Target, a phage gp6-like head-tail connector protein from bacteria: MQLFLKTPPIQEPLTLEEVKTYLRVSSDQEEEYLSSLITSARAYVENVTGRALLKQQWLMQIKPPYPRASPLIKCERENLEIDLPYPPLLEVESVKTGMQEIPFMIEENKALLPSSFWNKEITMTYWAGYGQTPDSLPPDLKLAVLMATRFFYDHQKVDLPLLRPFKVFRIS
Starting binder, a 76-residue minibinder: PSVEELKKAHRKAAVKLLMAIANGEGFTIELDPSVPLFDRVDDFLKENEGNPDVEALKAAFEEAMEARAAYEEALQ

Predicted starting complex, target first:
């Protein structure tokens, strides 16, 4: 099974101003670095939780032969059940084998297909996430991204007291 | 290279390491605020020696360690 991010979110869960306020950073000299940390923290939270935070589109490809034991793909009598990674699921846009559309039903974060499509090549596109903008994100997930950003920022700083005797000062 | 250039290189390599952690397939690293990031990653790689899933992480970590060492040496 292969999974590709087809359409990324239009923005990150945090703004530079929110992060600068939280970290008490007043300088504009670190904005590129902080932007990179926000991206890293968001990706980290998505990895650890297994959830899509802001609205994004995935393309999923399933190729035969199907694995005998899969946590994501099961065949139960009448249904081929496919668990869609990165919940919450917003919408399944299409399910196809080659050019043929496959009928499907949705049950929570699962796509239910006719079992006759077992062991066929399936391509799916779907939208996942809590919503389009940061206001849609559950507050505790937004806080988790903020805390991860702070953690990355603090743990990459050089300890100034220990390095003070060796610091090269620049006057600018 | 100047101290400022080495600082930028160190930060760039650190971000690459964070992205390797974040995009890791087949593993998750639990981070602890009481443990320095590089120490936690080093311990994790030792716990996962021989696991092919961590090869990209290991490469990014080695690059980040080299860039940090170069920057720290320039501060002396």
């Amino acid at each position: 099974m292969q999974l590709f991010l087809k359409t990324p979110p239009i923005q990150e869960p945090l703004t530079l101003e929110e992060v600068k306020t939280y970290l008490r950073v007043s300088s504009d000299q670190e904005e590129e670095y902080l932007s990179s940390l926000i991206t890293s923290a968001r990706a980290y939270v998505e990895n650890v939780t297994g959830r899509a935070l802001l609205k994004q589109q995935w393309l999923m490809q399933i190729k035969p032969p199907y694995p005998r034991a899969s946590p994501l793909i099961k065949c139960e009598r009448e249904n081929l059940e496919i668990d869609l990674p990165y919940p919450p699921l917003l919408e399944v846009e299409s399910v196809k084998t080659g050019m043929q559309e496959i009928p499907f039903m949705i049950e929570e974060n699962k796509a239910l297909l006719p079992s006759s499509f077992w062991n066929k090549e399936i391509t799916m596109t779907y939208w996942a996430g809590y919503g389009q903008t940061p206001d849609s994100l559950p507050p505790d997930l937004k806080l988790a991204v903020l805390m991860a950003t702070r953690f990355f920022y603090d743990h990459q700083k050089v300890d100034l007291p220990l390095l003070r005797p060796f610091k090269v000062f620049r006057i600018s | 290279p100047s101290v400022e250039e080495l600082k930028k290189a160190h930060r760039k390599a650190a971000v690459k390491l964070l992205m390797a952690i974040a995009n890791g397939e087949g593993f998750t690293i639990e981070l602890d605020p009481s443990v320095p990031l590089f120490d936690r990653v080093d311990d994790f790689l030792k716990e996962n020696e021989g696991n092919p899933d961590v090869e990209a992480l290991k490469a990014a970590f080695e690059e980040a360690m080299e860039a940090r060492a170069a920057y720290e040496e320039a501060l002396q």

The site on the target is formed by two helices and the loop after the second. The first helix offers Y33, S36, S40, A43, Y44 and N47; the second offers F151, F152, H155 and Q156; V158 and P161 lie in the loop. The surface is largely greasy and aromatic, with polar groups at its edges and an acidic residue, E30, nearby.

In the starting model, the binder's helix 1 lies along this site. Its R11 forms a salt bridge with the target's E30, V15 and L18 pack on the target's helices, and A22 sits against A43 and Y44. A loop follows, in which L31 packs on Y44, F151 and F152. From helix 3, Y71 reaches V158. The structures and the direction of every change in binding are computed predictions, and no measurement has confirmed them.

Each round is compared with the parent, the best design so far.

### Round 1: T28S/L31Y/Y71F

Round 1 combines T28S and L31Y in the loop with Y71F in helix 3, and the triple is a far poorer predicted binder than the parent, which stays. In the parent, T28 packs on V48, L31 on Y44, F151 and F152, and Y71 on V158. The variant has no reliably modelled pose, so its own contacts are unknown. L31Y may contribute by bringing a polar hydroxyl into a greasy pocket, but the three swaps are not separated.

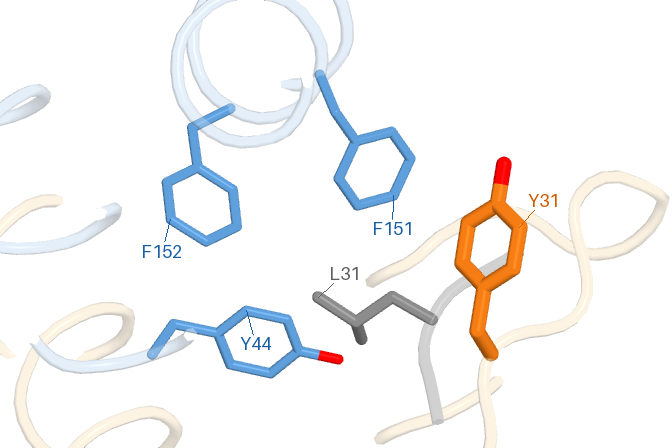
Close-up of L31Y laid onto the earlier design's pose, with the old side chain in gray, the new one in orange and the target's Y44, F151 and F152 in blue. In every panel, a dashed line is a polar contact in that particular model; the discussion ignores those that don't recur across predictions.

### Round 2: V3A/L31I/L75I

V3A in helix 1, L31I in the loop and L75I in helix 3 together score far below the parent, which is kept. V3 has no steady contact with the target, and L75 only grazes V158, L163 and K167. L31 is the one with substantial packing, on Y44, F151 and F152. Isoleucine is as greasy as leucine but differently branched, so a poorer fit there is a possible reason. The model gives no dependable pose to check it against.

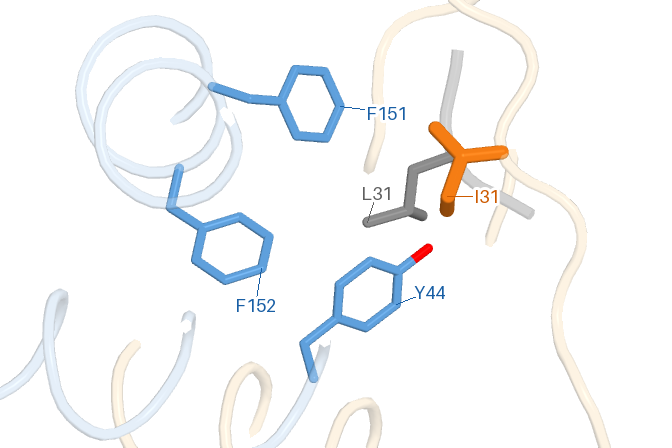
Close-up of L31I laid onto the earlier design's pose, with the target's Y44, F151 and F152.

### Round 3: A14Y/V15L/Y71L

With A14Y and V15L in helix 1 and Y71L in helix 3, the modelled interaction gets much stronger, and this triple becomes the parent. A14 touches only Q156; Y14 packs on F152, H155 and Q156, and its side chain hydrogen-bonds to the backbone of F152. L15 keeps V15's contacts with Y33 and S36, and L71 still packs on V158. The binder's unchanged L37 now packs on F151, F152 and H155, while M19 loses T39. The larger, aromatic Y14 probably helps, though the gain belongs to the set.

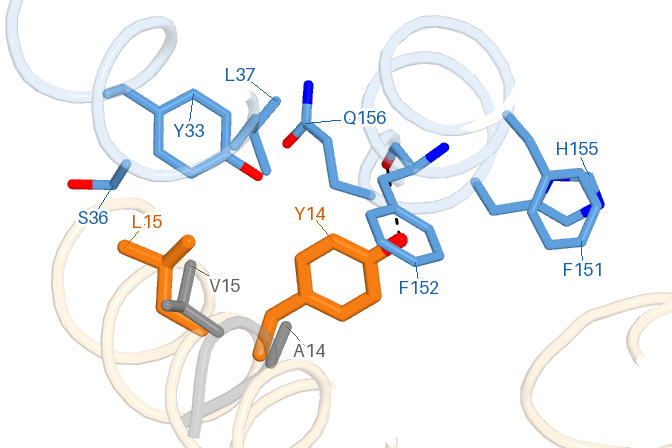
Close-up of V15L and A14Y, with the target's Y33, S36, L37, F151, F152, H155 and Q156.

### Round 4: A22Y/L31Y/M65I

A22Y in helix 1, L31Y in the loop and M65I in helix 3 make a much weaker predicted binder, so the parent stands. A22 packs on A43 and Y44, and its backbone hydrogen-bonds to N47. L31 packs on Y44, F151 and F152, and M65 has no steady contact. No trustworthy pose emerges for the variant. Tyrosine's bulk may be too much for the space that alanine fills at 22, but L31Y is present too.

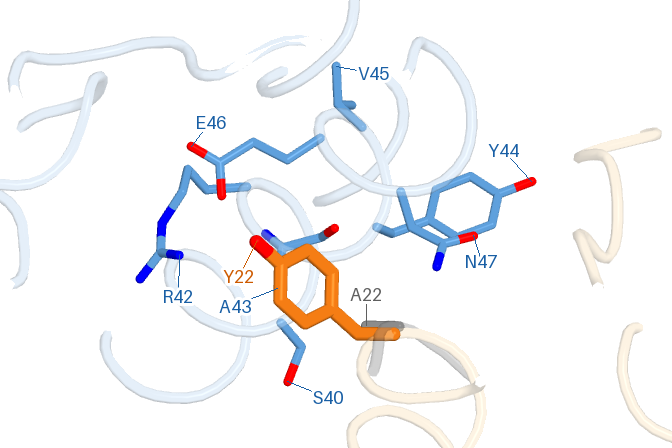
Close-up of A22Y laid onto the earlier design's pose, with the target's S40, R42, A43, Y44, V45, E46 and N47.

### Round 5: L31E

L31E, a single swap in the loop, is expected to be a far weaker binder, and the parent is unchanged. L31 packs on Y44, F151 and F152, and its backbone hydrogen-bonds to Y44. The pose with E31 is too uncertain to read. The likely reason is charge: a carboxylate is costly to bury among aromatic rings.

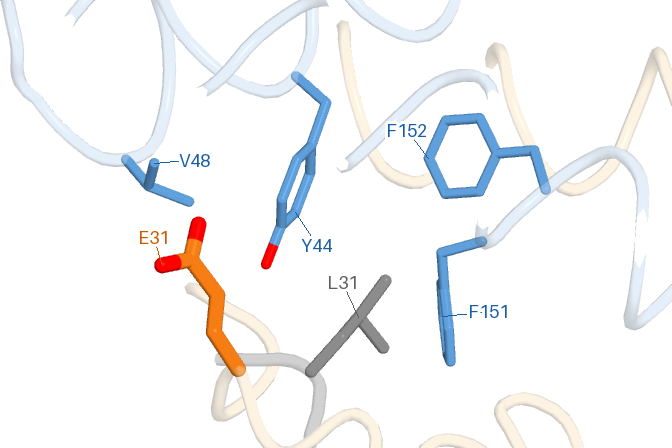
Close-up of L31E laid onto the earlier design's pose, with the target's Y44, V48, F151 and F152.

### Round 6: P36N

P36N, in the loop just before helix 2, is a better predicted binder and becomes the parent. P36 only grazes H155, and N36 does the same. The swap stands alone, so the gain is its own, but the contacts do not explain it.

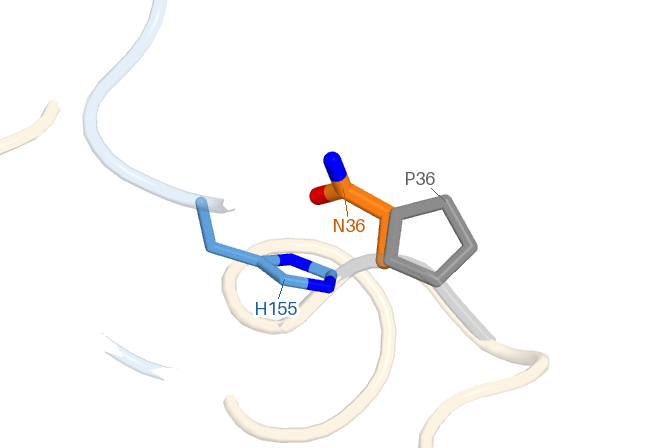
Close-up of P36N, with the target's H155.

### Round 7: R11F/D32Q

R11F in helix 1 and D32Q in the loop together bring a large drop in predicted binding, and the parent remains. R11 packs on Y33 and forms a salt bridge with the target's E30; D32 makes only slight contact with F151. The variant's pose is unresolved. Phenylalanine could still stack against a tyrosine, but it cannot pair with an acid, and that loss is a plausible part of the cost.

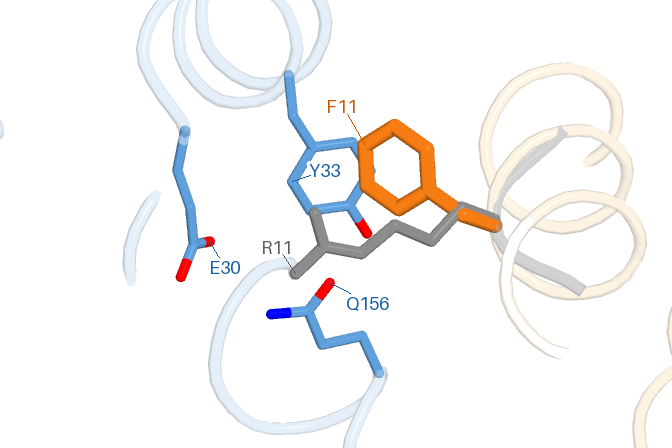
Close-up of R11F laid onto the earlier design's pose, with the target's E30, Y33 and Q156.

### Round 8: Q76A

Q76A changes the last residue of the chain, and predicted binding is essentially unchanged, so the parent is retained. Both Q76 and A76 make only marginal contact with P161. With so little at stake there, the side chain probably matters little.

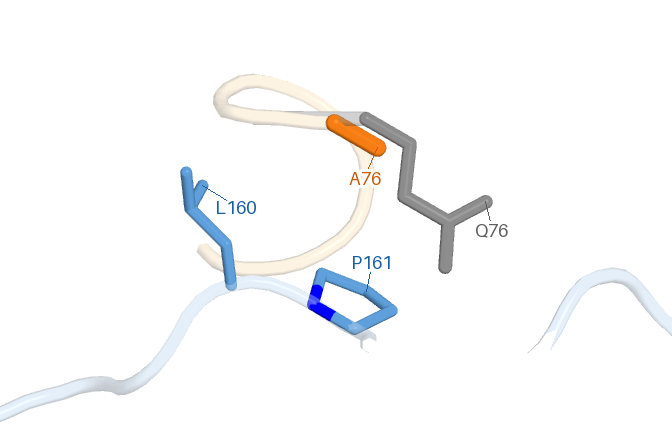
Close-up of Q76A, with the target's L160 and P161.

### Round 9: L18M

L18M, in the middle of helix 1, scores far below the parent, which is kept. L18 packs on S40 and F152, whereas M18 keeps only F152. Nearby, the binder's L37 loses F152, although Y14 gains a side-chain hydrogen bond to the backbone of Q156 and L15 gains the target's L37. Methionine is similarly greasy but more flexible, so it may fill this spot less well.

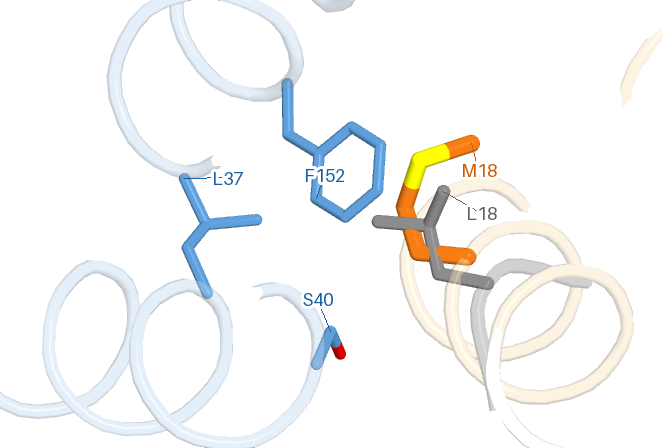
Close-up of L18M, with the target's L37, S40 and F152.

### Round 10: A22M

A22M, near the end of helix 1, is a much poorer predicted binder, leaving the parent in place. M22 still packs on A43 and Y44, and its backbone hydrogen-bonds to N47. The losses are around it: M19 leaves S40, I21 leaves Y44, and G24 loses its backbone hydrogen bond to N47. The longer side chain probably crowds its neighbors out of place.

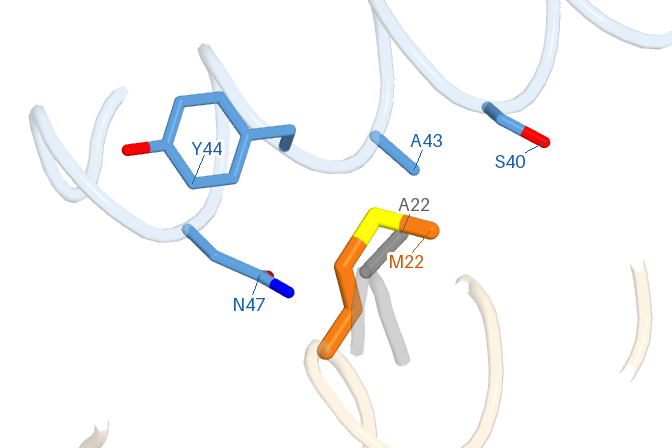
Close-up of A22M, with the target's S40, A43, Y44 and N47.

### Round 11: Y14I/I29L/Q76N

Y14I in helix 1, I29L in the loop and Q76N at the chain's end together weaken the modelled interaction greatly, and the parent holds. Y14 packs on F152, H155 and Q156, and its side chain hydrogen-bonds to the backbone of F152. I29 contributes a backbone hydrogen bond to Y44, and Q76 merely brushes P161. No pose is clear enough to compare. Isoleucine has neither a ring nor a hydroxyl, so Y14I may carry much of the loss.

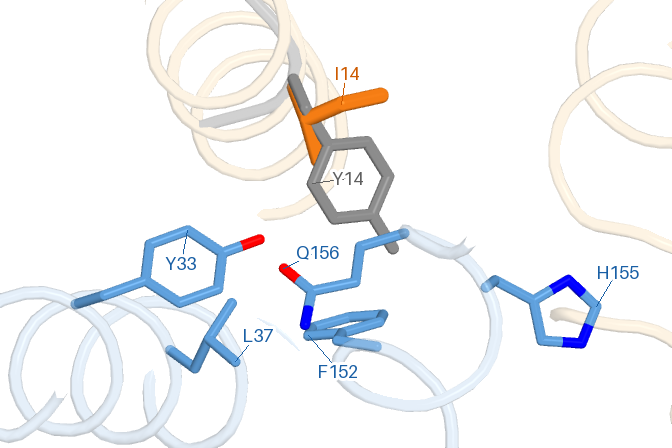
Close-up of Y14I laid onto the earlier design's pose, with the target's Y33, L37, F152, H155 and Q156.

### Round 12: V3I/I29L

V3I in helix 1 and I29L in the loop leave predicted binding about where it was, and the parent does not change. Residue 3 has no steady contact before or after. I29's backbone hydrogen bond to Y44 gives way to slight contact of L29 with Y44 and V48. Since I29L is tolerated here, it is unlikely to account alone for the large loss in round 11.

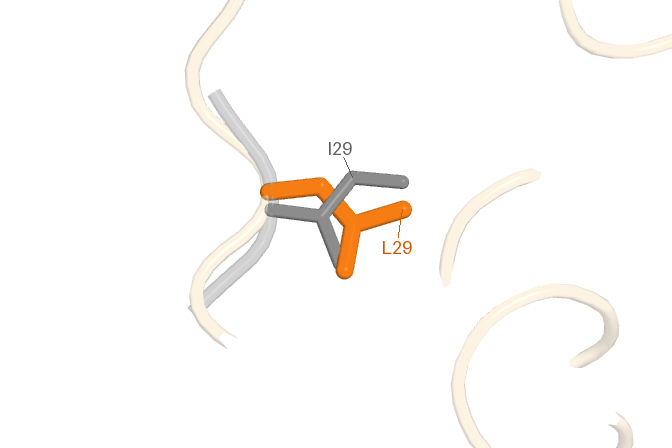
Close-up of I29L, with no target residue near enough to be drawn.

### Round 13: I29V/L31F

I29V and L31F, two swaps in the same loop, give a better predicted binder, which becomes the parent. V29 keeps the backbone hydrogen bond to Y44 and adds packing on F151. F31 packs on Y44, M147, A148 and F151, where L31 had Y44, F151 and F152. Elsewhere, L15 gains the target's L37, V35 gains a backbone hydrogen bond to H155, and F38 packs on H155. A flat, greasy ring plausibly suits this aromatic pocket, but the two swaps share the credit.

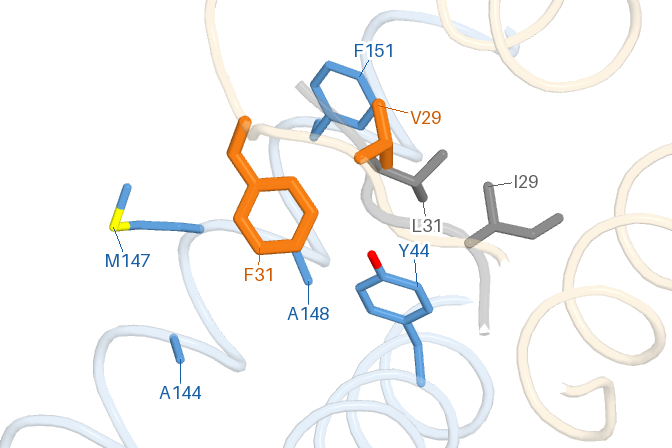
Close-up of L31F and I29V, the old binder laid onto the new pose, with the target's Y44, A144, M147, A148 and F151.

### Round 14: R11G/L15K

R11G and L15K, both in helix 1, are together expected to bind far more weakly, so the parent stays. R11 has its salt bridge with the target's E30 and packs on Y33; L15 packs on Y33, S36 and L37. The variant's contacts cannot be read with confidence. Glycine removes the charge that meets E30, and lysine puts one where a greasy side chain sat, so either swap could be harmful.

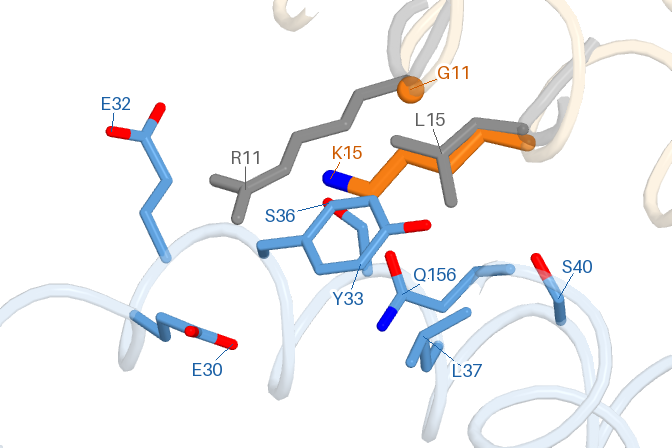
Close-up of L15K and R11G laid onto the earlier design's pose, with the target's E30, E32, Y33, S36, L37, S40 and Q156.

### Round 15: V29K

V29K, alone in the loop, is a far poorer predicted binder than the parent, which is retained. V29 packs on F151 and its backbone hydrogen-bonds to Y44; K29 has no well-defined pose. Isoleucine, leucine and valine have all appeared here without such a loss in at least one round, so lysine's charge is the likely problem.

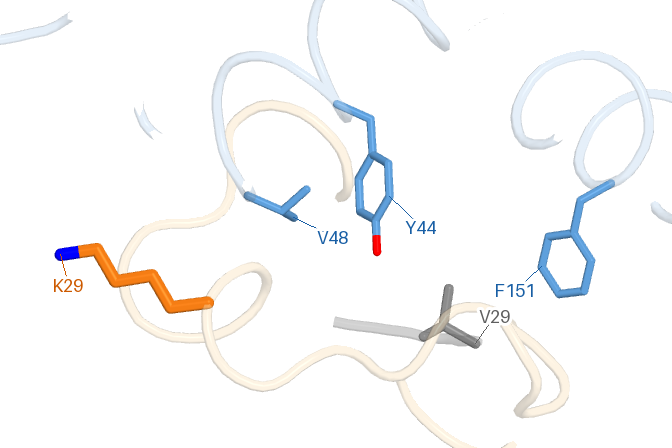
Close-up of V29K laid onto the earlier design's pose, with the target's Y44, V48 and F151.

### Round 16: N36W

N36W, before helix 2, reduces predicted binding sharply, and the parent survives. W36 packs on H155, which N36 only grazes. In exchange, V29 loses F151, and F31 loses M147 and A148. The bulky ring probably gains its own contact at the expense of the loop's better ones.

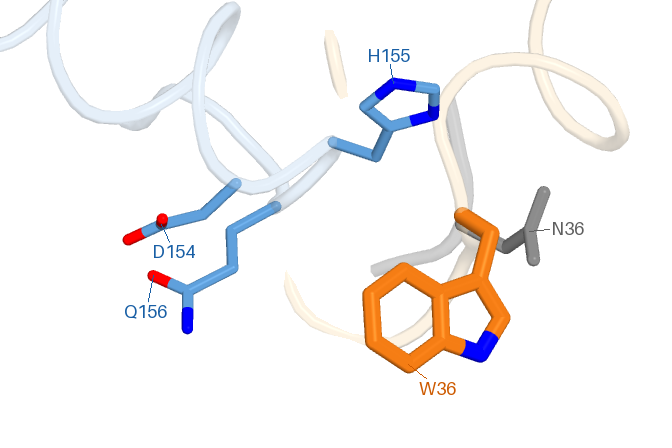
Close-up of N36W, the old binder laid onto the new pose, with the target's D154, H155 and Q156.

### Round 17: Y14N/T28V/R68Q

Y14N in helix 1, T28V in the loop and R68Q in helix 3 jointly score far below the parent, which is kept. Y14 packs on F152, H155 and Q156 and hydrogen-bonds through its side chain to the backbone of F152. T28 packs on V48. R68 packs on V158, and its side chain hydrogen-bonds to the backbones of H155 and K157. The variant yields no firm pose. Asparagine and glutamine are both smaller than what they replace, so lost reach is a possible cause, not an isolated one.

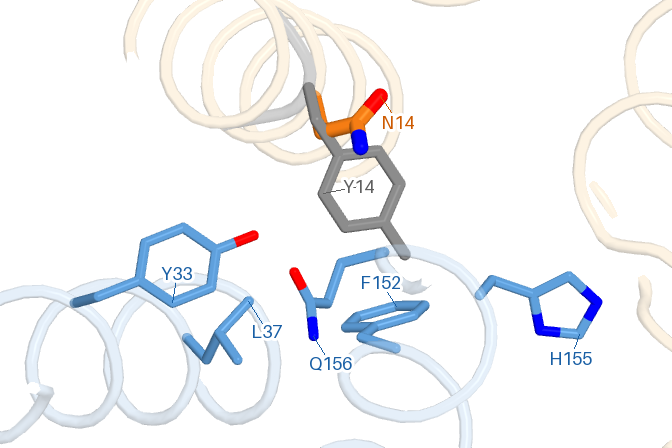
Close-up of Y14N laid onto the earlier design's pose, with the target's Y33, L37, F152, H155 and Q156.

### Round 18: E72V

E72V, a single swap in helix 3, is a much weaker predicted binder, and the parent stands. E72 packs on V158, while the pose with V72 is undetermined. A greasy residue might be expected to suit V158, so the known contact does not explain the loss.

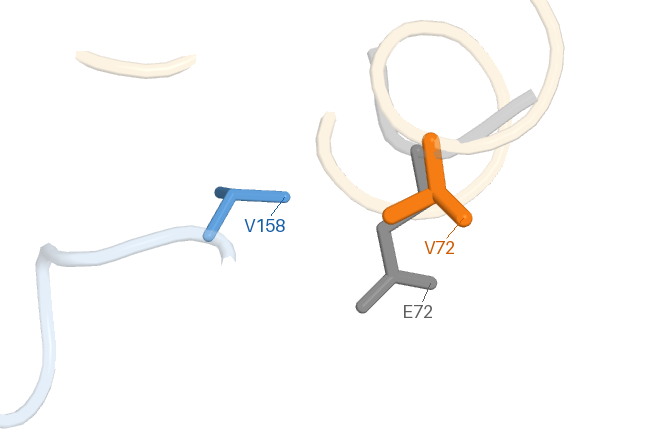
Close-up of E72V laid onto the earlier design's pose, with the target's V158.

### The final design and what the target wants

The best design is the parent from round 13, carrying A14Y/V15L/I29V/L31F/P36N/Y71L, and it is a far better predicted binder than the start: PSVEELKKAHRKAYLKLLMAIANGEGFTVEFDPSVNLFDRVDDFLKENEGNPDVEALKAAFEEAMEARAALEEALQ

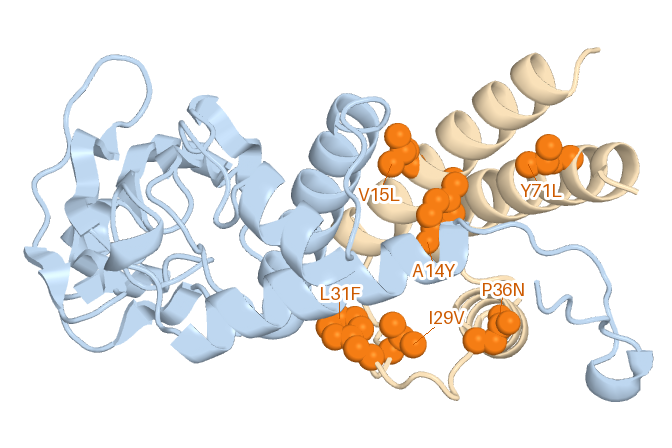
The whole final complex, with the target in pale blue, the binder in pale orange and the side chains that differ from the start as orange spheres.

The predictions favor a greasy helix 1 with a few well-placed polar groups. Position 18 wants leucine, since even methionine costs a great deal. Position 22 wants a small residue: methionine alone is harmful, and tyrosine fails in company. Position 14 appears to favor tyrosine, which both packs and hydrogen-bonds, and position 15 a greasy leucine, although neither was tested alone. Arginine at 11 is worth keeping for the target's E30, as both sets that removed it fail.

In the loop, position 31 calls for a greasy side chain, with phenylalanine in the best design. Glutamate there is clearly harmful, while tyrosine and isoleucine appear only in failing sets. Position 29 accepts uncharged, greasy residues but not lysine. Position 36 prefers asparagine to proline and does not accept tryptophan, a reminder that a new contact can cost several others.

In helix 3, the predictions favor keeping E72, for reasons the contacts leave open, and probably R68. Leucine at 71 belongs to a successful set. The end of the chain, at 76, matters little. Above all, avoid charge in the aromatic pocket and bulk where the helix sits close.